The target is a DUF3617 family protein from Leptolyngbya sp. 'hensonii', or possibly one domain of it. Its binding site combines beta strands with neighbouring loops, and the binder is a helical miniprotein of 65 residues. All structures and outcomes described here come from computational prediction and scoring of the interface, not from measurement.

Target sequence: MNGVRKFATTIALAGLVTLAVEPCVTSAHEIAPAQQTVEVEGLTIDLLRCERSNQATKCYLRITDAKQGDYCQLMAKSARAFDFAGNEYIAKETQIGSQTGRGPGISLVRGIPVSASVTFRDMQSAKDLAGLEIIAGGRGCAGRVFQFRDVAITVPKR

Starting binder: MKKLSDKEFKEIFEKLDEEVDKFIKGKSSSKKLRKELKEMSPEDAEDFLNYFKAKFGITKEEILQ

This is the structural model for those sequences.
Amino acid sequence: MNGVRKFATTIALAGLVTLAVEPCVTSAHEIAPAQQTVEVEGLTIDLLRCERSNQATKCYLRITDAKQGDYCQLMAKSARAFDFAGNEYIAKETQIGSQTGRGPGISLVRGIPVSASVTFRDMQSAKDLAGLEIIAGGRGCAGRVFQFRDVAITVPKR
Amino acid sequence: MKKLSDKEFKEIFEKLDEEVDKFIKGKSSSKKLRKELKEMSPEDAEDFLNYFKAKFGITKEEILQ
């Protein structure tokens, strides 16, 4: 009896681990490591980065539904940012997959990450965000609240 | 009761979001919201109610009474 079979026994307990998204995370051809990750009821949003360009600040996201996969909608009016002075900013536009607008939505496929973003246009004086809040909508996502804190805003090369 | 298409859900979702905001500010009654929610499938109505609770903090009871 060597230790390899004992690991196999723990793998039976780790049947829960096969539900871990770590193999999906190790799909290392994704754009960038997340700055923060929030998971609520099987829906995961990775905050990748926020960039300021001209008069706009765009926060890049990755959305994965591990459980179901159904219609998921991002309404701009439900994406808010807060700076450290306490000012509130409401997104003017969102994107999920290839859809962009005030409230675009797509049907998610279980376990498959989708690119997304939220864009703010009135944020010229904010240097960093104290908070970014996204309230997801659509049958597959409705009622889930994602809060990210201490979000840096970077300025890409001109 | 029929299940909304994705396009219908998106359009009604945006409409009701505005109407709930008016209700909370005291600018409309909940009667219109109740009518809309009762005319859709229970599953779709529950999705809207979950969203309104998350966004506005308003309970199902405050809307449906």

On the target, the strands contribute Tyr71, Gln73 and Ile135 to Gly137, while the loops supply Met75, Lys77, Ser78 and Arg139. The binder faces them mainly with helices 1 and 3. Each trial is compared with the template, the best design up to that point.

Trial 1, p.Asn50Ala/p.Tyr51Ser, is predicted to impair binding severely. In the template, binder Tyr51 hydrogen-bonds to target Ser78 and lies against Ile135, Ala136 and Gly137, whereas binder Asn50 only grazes the site. The variant has no reliable bound model. Serine keeps a hydroxyl but lacks the ring and its reach, a plausible cause.

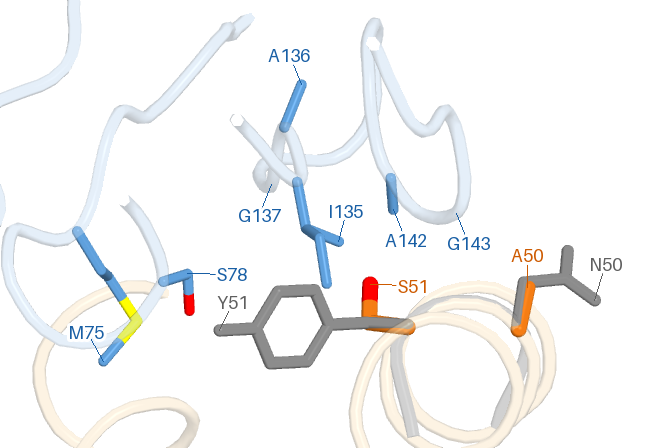
The p.Asn50Ala/p.Tyr51Ser changes overlaid on the template pose near target Ser78 and Ile135 to Gly137, with old side chains gray, new ones orange and target residues blue. Here and below, any dashes link polar atoms that lie close in one sampled model; the text counts only contacts that most of the models share.

With p.Leu4Asp/p.Phe13Tyr/p.Asp17Thr in trial 2, predicted affinity decreases sharply, and the binder cannot be placed with confidence. In the template, binder Phe13 covers target Gln73, Met75 and Gly137, Asp17 forms a salt bridge with target Lys77, and the Leu4 backbone bonds to target Arg139. Adding a hydroxyl to a packed ring and removing a paired charge could both be costly.

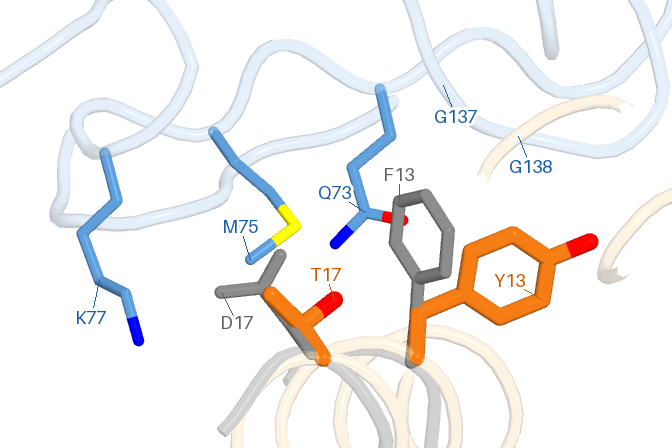
The p.Phe13Tyr/p.Asp17Thr changes overlaid on the template pose beside target Gln73, Met75, Lys77 and Gly137.

Trial 3, p.Lys3Tyr/p.Tyr51Glu, is expected to reduce affinity greatly. Replacing binder Lys3 removes a like charge near target Arg139, but glutamate at 51 would bring a carboxylate to the nonpolar surface around target Ile135. No credible complex emerges.

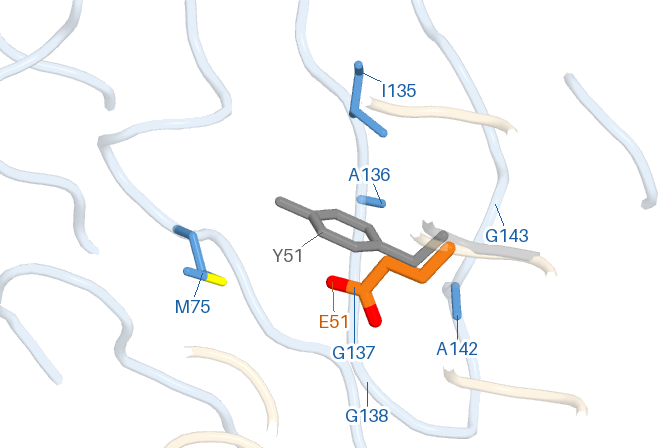
The p.Tyr51Glu change overlaid on the template pose near target Met75 and Ile135 to Gly138.

In trial 4, p.Glu14Tyr/p.Tyr51Phe/p.Ala54Ser is far inferior by the score, and the binding mode is unresolved. Phenylalanine keeps the ring at binder position 51 but cannot hydrogen-bond to target Ser78. The other changes put a bulky ring where binder Glu14 meets target Met75 and a polar group where Ala54 meets target Gly143, so the hydroxyl's contribution is not isolated.

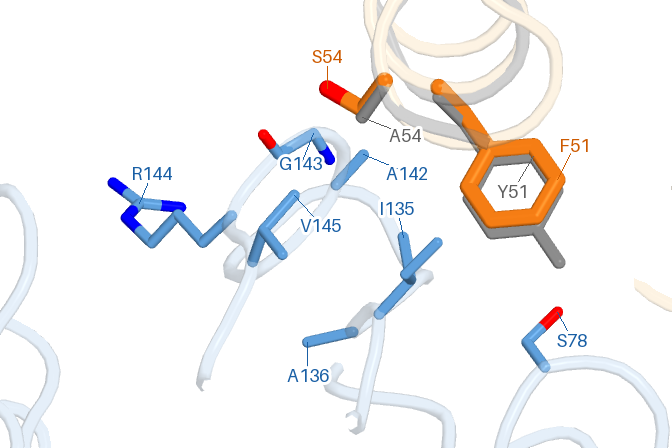
The p.Tyr51Phe/p.Ala54Ser changes overlaid on the template pose near target Ser78, Ile135 and Gly143.

Trial 5, p.Lys3Trp/p.Lys10His/p.Phe13Val, is predicted to be strongly deleterious. Neither binder lysine is closely engaged in the template, which casts suspicion on position 13. Valine is probably too short to span target Gln73, Met75 and Gly137, though no dependable model is available to show this.

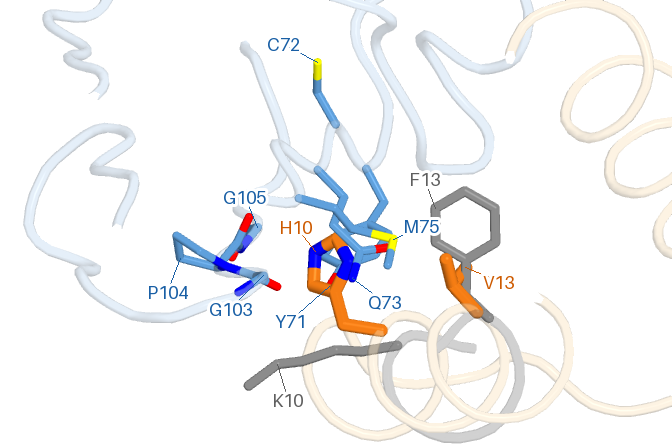
The p.Lys10His/p.Phe13Val changes overlaid on the template pose near target Tyr71, Gln73 and Met75.

With p.Glu14Ile/p.Glu18Asp in trial 6, predicted affinity increases. Binder Ile14 keeps the contact with target Met75 and adds Gly103, a setting suited to a nonpolar side chain. Binder Asp18 forms salt bridges with target Lys77 and Arg102, where the longer glutamate only skimmed Lys77. Binder Phe13 also extends to target Gly138 and Ala142, and Lys10 gains a backbone hydrogen bond with target Gln73. Either change could be responsible, and both enter the template.

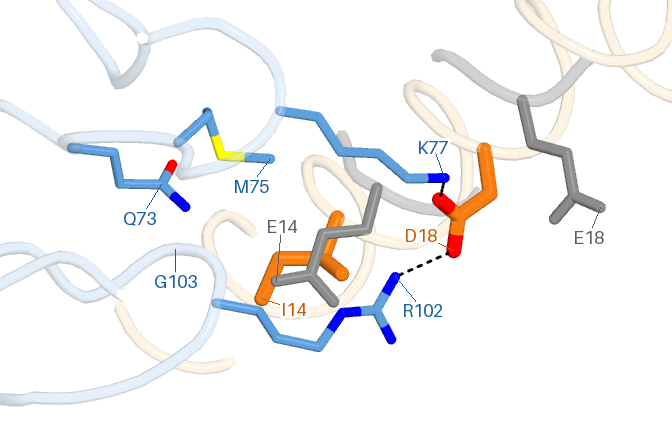
The p.Glu14Ile/p.Glu18Asp changes with target Met75, Lys77, Arg102 and Gly103.

Trial 7, p.Asp17Pro/p.Tyr51Leu, is predicted to impair binding greatly, leaving no trustworthy pose. Proline may distort helix 1 where binder Asp17 touches target Met75. Leucine is hydrophobic but offers neither a flat ring nor a hydroxyl for target Ser78.

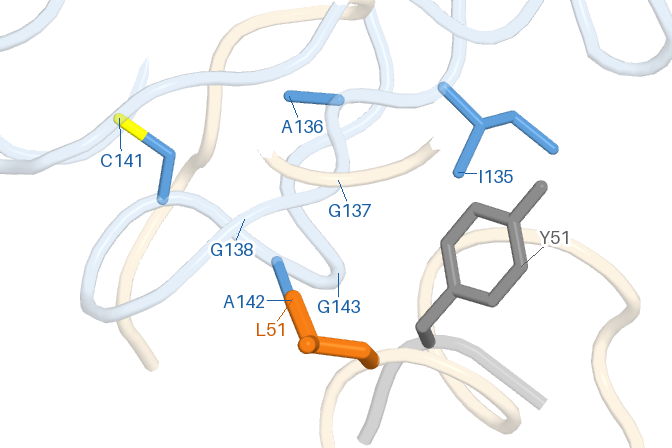
The p.Tyr51Leu change overlaid on the template pose near target Ile135 to Gly138 and Ala142.

For p.Leu4Ser/p.Lys10Pro/p.Tyr51Phe in trial 8, predicted affinity decreases steeply and placement is uncertain. Binder Lys10 lies against target Tyr71, Gln73 and Pro104 in the template, and proline could disturb this turn of helix. The hydroxyl that bonds to target Ser78 is also removed.

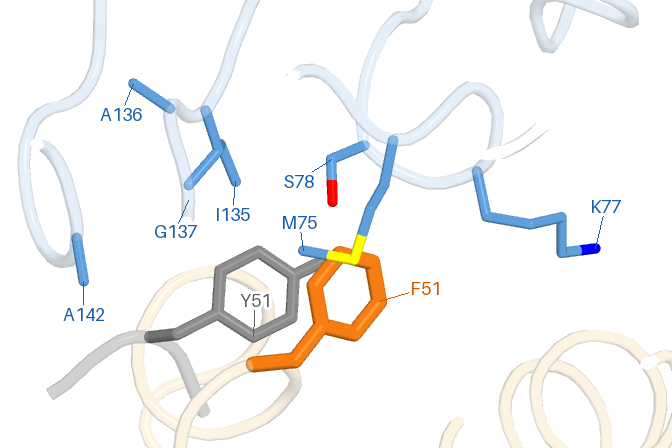
The p.Tyr51Phe change with target Met75, Ser78 and Ile135 to Gly137.

Trial 9, p.Asp47His/p.Tyr51Phe, is much inferior by the score and yields no convincing complex. Binder Asp47 rests against target Arg139 and hydrogen-bonds to the Gly140 backbone, so histidine removes an acid from a basic loop. The recurring losses with Phe51 suggest that the tyrosine hydroxyl matters, although other changes always accompany it.

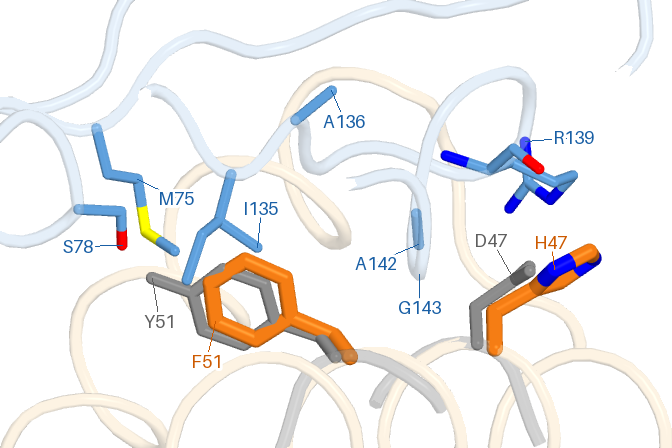
The p.Asp47His/p.Tyr51Phe changes with target Ser78, Ile135 and Arg139.

In trial 10, p.Asp17Trp/p.Asp47Thr is expected to reduce affinity substantially. The binder loses two acids that face a positively charged site, and tryptophan may crowd target Met75. Without a well-defined pose, these explanations remain tentative.

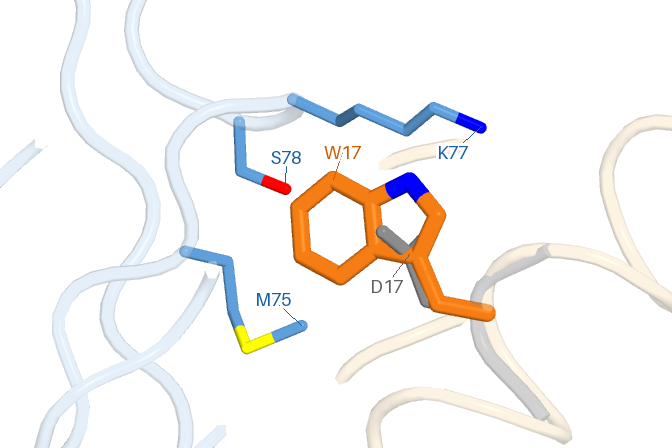
The p.Asp17Trp change overlaid on the template pose beside target Met75, Lys77 and Ser78.

Trial 11, p.Ser5Ile/p.Phe9Tyr/p.Tyr51Val, is predicted to be highly deleterious, and docking is unreliable. Binder Ser5 is peripheral, and position 9 keeps an aromatic ring for target Gly138 and Arg139. The likeliest cause is Val51, too small to fill the space between target Met75 and Ile135.

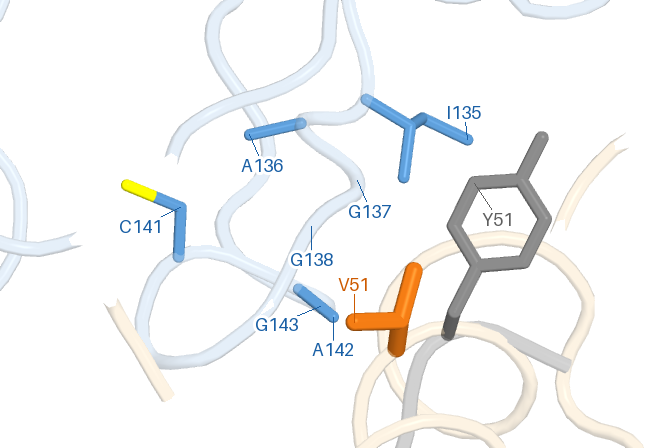
The p.Tyr51Val change overlaid on the template pose near target Ile135 to Gly138 and Ala142.

With p.Ile14Met/p.Asp18Gln/p.Lys55Leu in trial 12, predicted affinity decreases by a wide margin, and no clear binding mode remains. Neutral Gln18 cannot form the salt bridges with target Lys77 and Arg102. Leucine might preserve binder Lys55's contact with target Ile135, but its side chain cannot hydrogen-bond to Ser78 or the Lys77 backbone.

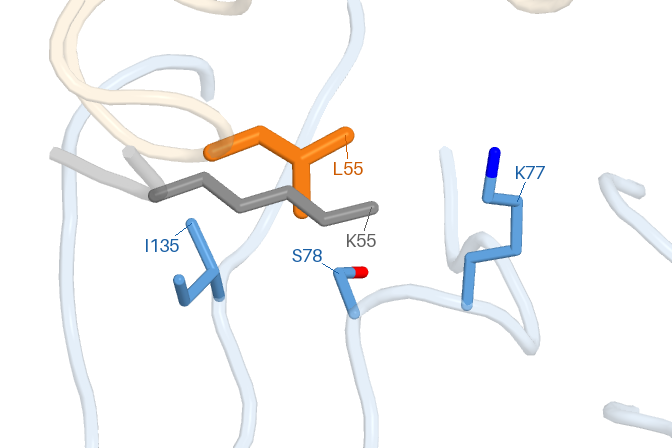
The p.Lys55Leu change with target Lys77, Ser78 and Ile135.

Trial 13, p.Glu39Lys/p.Ser41Ile/p.Asn50Arg, is predicted to improve binding greatly. Binder positions 39 and 41 make no consistent contact before or after, and Arg50, like the asparagine, only brushes target Ala142 and Gly143. Binder Lys3 gains contact with target Arg139, while Ile14 leaves target Met75. These small shifts do not explain the gain. All three changes are carried forward.

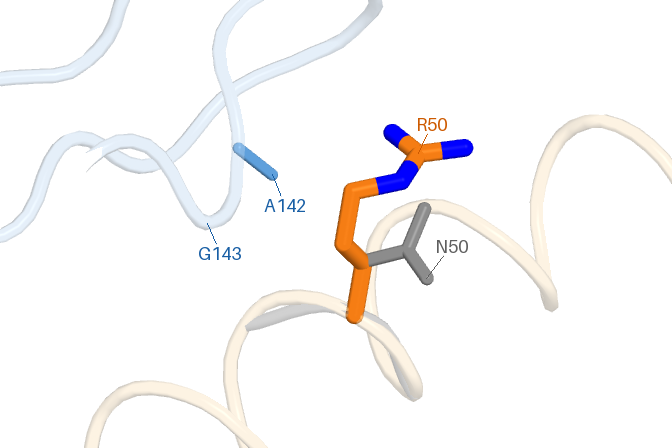
The p.Asn50Arg change with target Ala142 and Gly143.

In trial 14, p.Phe9Tyr/p.Ile58Val is expected to reduce affinity considerably. Binder Tyr9 meets target Tyr71, Gly138 and Arg139 just as phenylalanine does, and position 58 stays off the interface. Binder Ile14 regains target Met75, but Phe13 loses target Ala142, Asp21 its salt bridge to target Lys77, and Asp47 its bond to target Gly140. These losses may reflect a shift in how the binder sits.

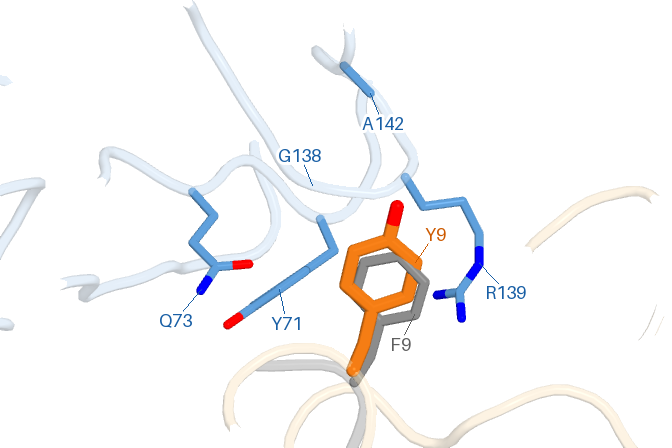
The p.Phe9Tyr change with target Tyr71, Gly138 and Arg139.

Trial 15, p.Tyr51His/p.Ala54Val, is far inferior by the score, with no secure placement. Histidine is shorter and more polar than tyrosine and probably cannot both cover target Ile135 and reach Ser78. Valine also adds bulk where binder Ala54 meets target Gly143.

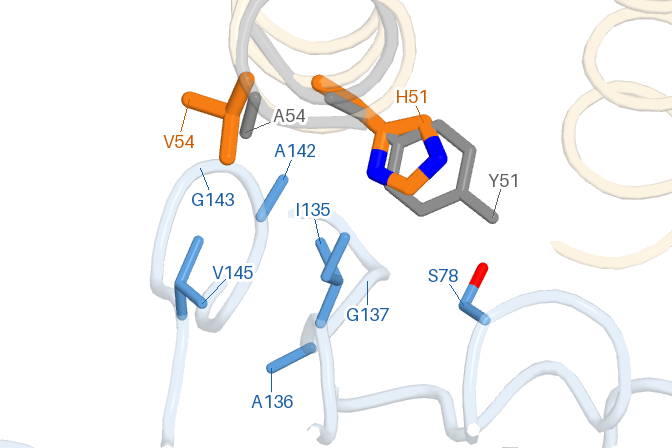
The p.Tyr51His/p.Ala54Val changes with target Ser78, Ile135 and Gly143.

Trial 16, p.Phe9Tyr/p.Lys10Gly/p.Ile24Val, is predicted to be beneficial. Binder Tyr9 keeps the ring contacts and now hydrogen-bonds to the backbone of target Arg139. Gly10 gives up the lysine's packing but retains the backbone bond with target Gln73, and Val24 lies away from the target. The gain comes although binder Asp6 nears the like-charged target Asp70, Asp47 loses target Arg139 and Gly140, and Tyr51 loses target Gly137. Given trial 14, the value of Tyr9 appears to depend on context, perhaps on room freed by glycine. This variant becomes the template.

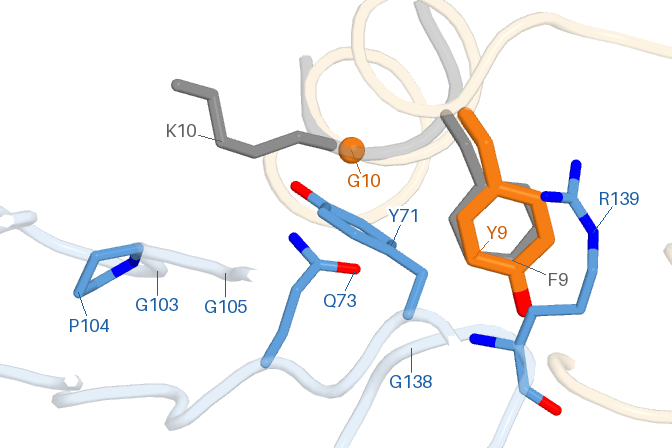
The p.Phe9Tyr/p.Lys10Gly changes with target Tyr71, Gln73, Pro104 and Arg139.

With p.Lys3Arg/p.Ala54Val/p.Lys55Val in trial 17, predicted affinity decreases. Binder Arg3 gains a salt bridge with target Asp70 but lies against the like-charged Arg139. Val54 adds contact with target Ile135, and Val55 reaches target Arg5 and Lys6. However, the hydrogen bonds from binder Lys55 to target Ser78 and from Tyr9 to target Arg139 disappear, which may outweigh the extra packing.

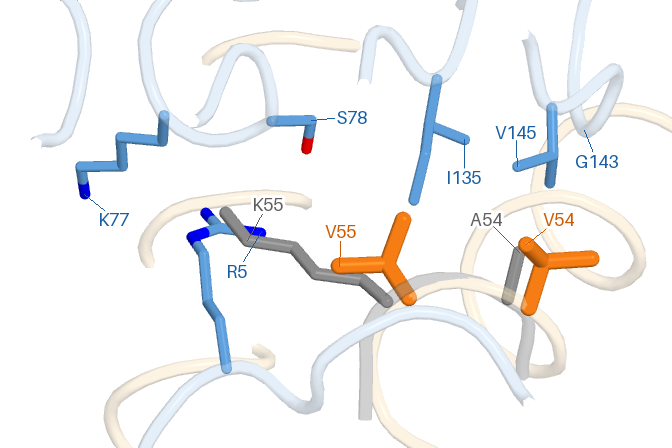
The p.Ala54Val/p.Lys55Val changes with target Arg5, Ser78, Ile135 and Gly143.

Trial 18, p.Tyr9Arg/p.Asp18Glu/p.Asp21Tyr, is predicted to impair binding severely, and the complex is poorly defined. Arginine at binder position 9 would place a positive charge beside target Arg139. Tyr21 forfeits a salt bridge with target Lys77, and Glu18 restores the longer acid that hardly engaged it at the start.

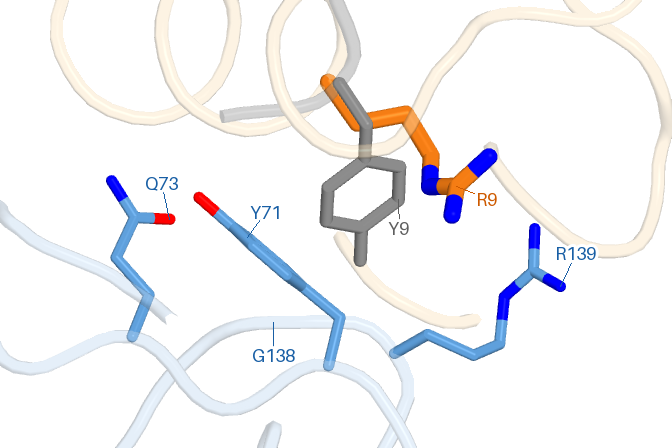
The p.Tyr9Arg change with target Tyr71, Gly138 and Arg139.

In trial 19, p.Asp6Met/p.Phe13Arg/p.Asp21Glu is expected to reduce affinity sharply, with no reliable pose. Methionine cannot reproduce binder Asp6's salt bridge to target Arg139 or its hydrogen bond to Ser107. Arg13 would bring a charge onto the largely nonpolar patch of target Met75, Gly137, Gly138 and Ala142, while Glu21 at least retains its acid.

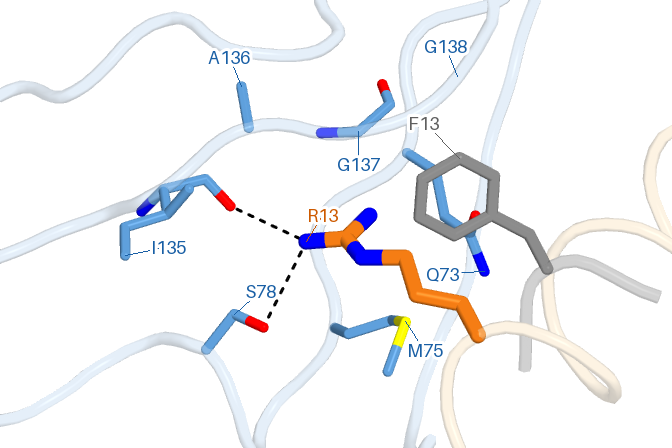
The p.Phe13Arg change with target Gln73, Met75, Gly137 and Gly138.

The best design overall is that of trial 16, which also carries the changes of trials 6 and 13. It is far superior to the starting binder by the score, and its interface is predicted with confidence.

Final binder: MKKLSDKEYGEIFIKLDDEVDKFVKGKSSSKKLRKELKKMIPEDAEDFLRYFKAKFGITKEEILQ

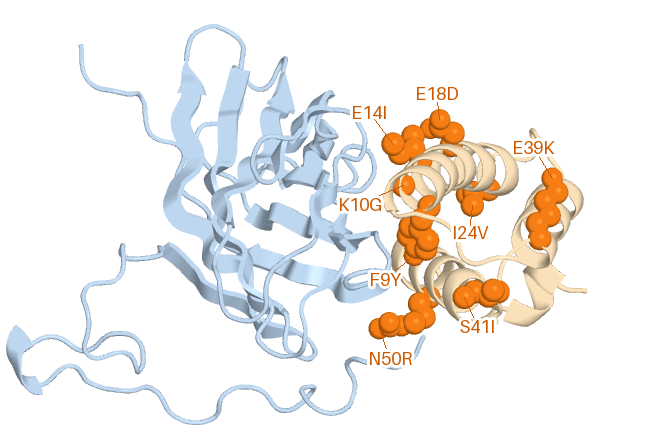
The final complex, with the target pale blue, the binder pale orange and side chains that differ from the start as orange spheres.

The predictions favor aromatic rings over this target's flat, glycine-rich surface. Binder Phe13 covers target Met75, Gly137 and Gly138, while Tyr51 lies against Ile135 and bonds to Ser78. Every variant replacing either ring fares far worse, though none does so in isolation. Binder position 9 suits a ring beside target Tyr71 and Arg139, with tyrosine favored in the design that also carries Gly10.

Around this core, the models favor acids facing the target's basic residues: binder Asp6 and Asp44 for Arg139, Asp18 for Lys77 and Arg102, and Asp21 for Lys77. They also favor keeping binder Asp17 and Asp47, a nonpolar Ile14, a small Ala54, and Lys55 for its bond to target Ser78. They argue against proline in helix 1, charged or smaller replacements for the rings, removal of the paired acids, and trading hydrogen bonds for nonpolar contact alone.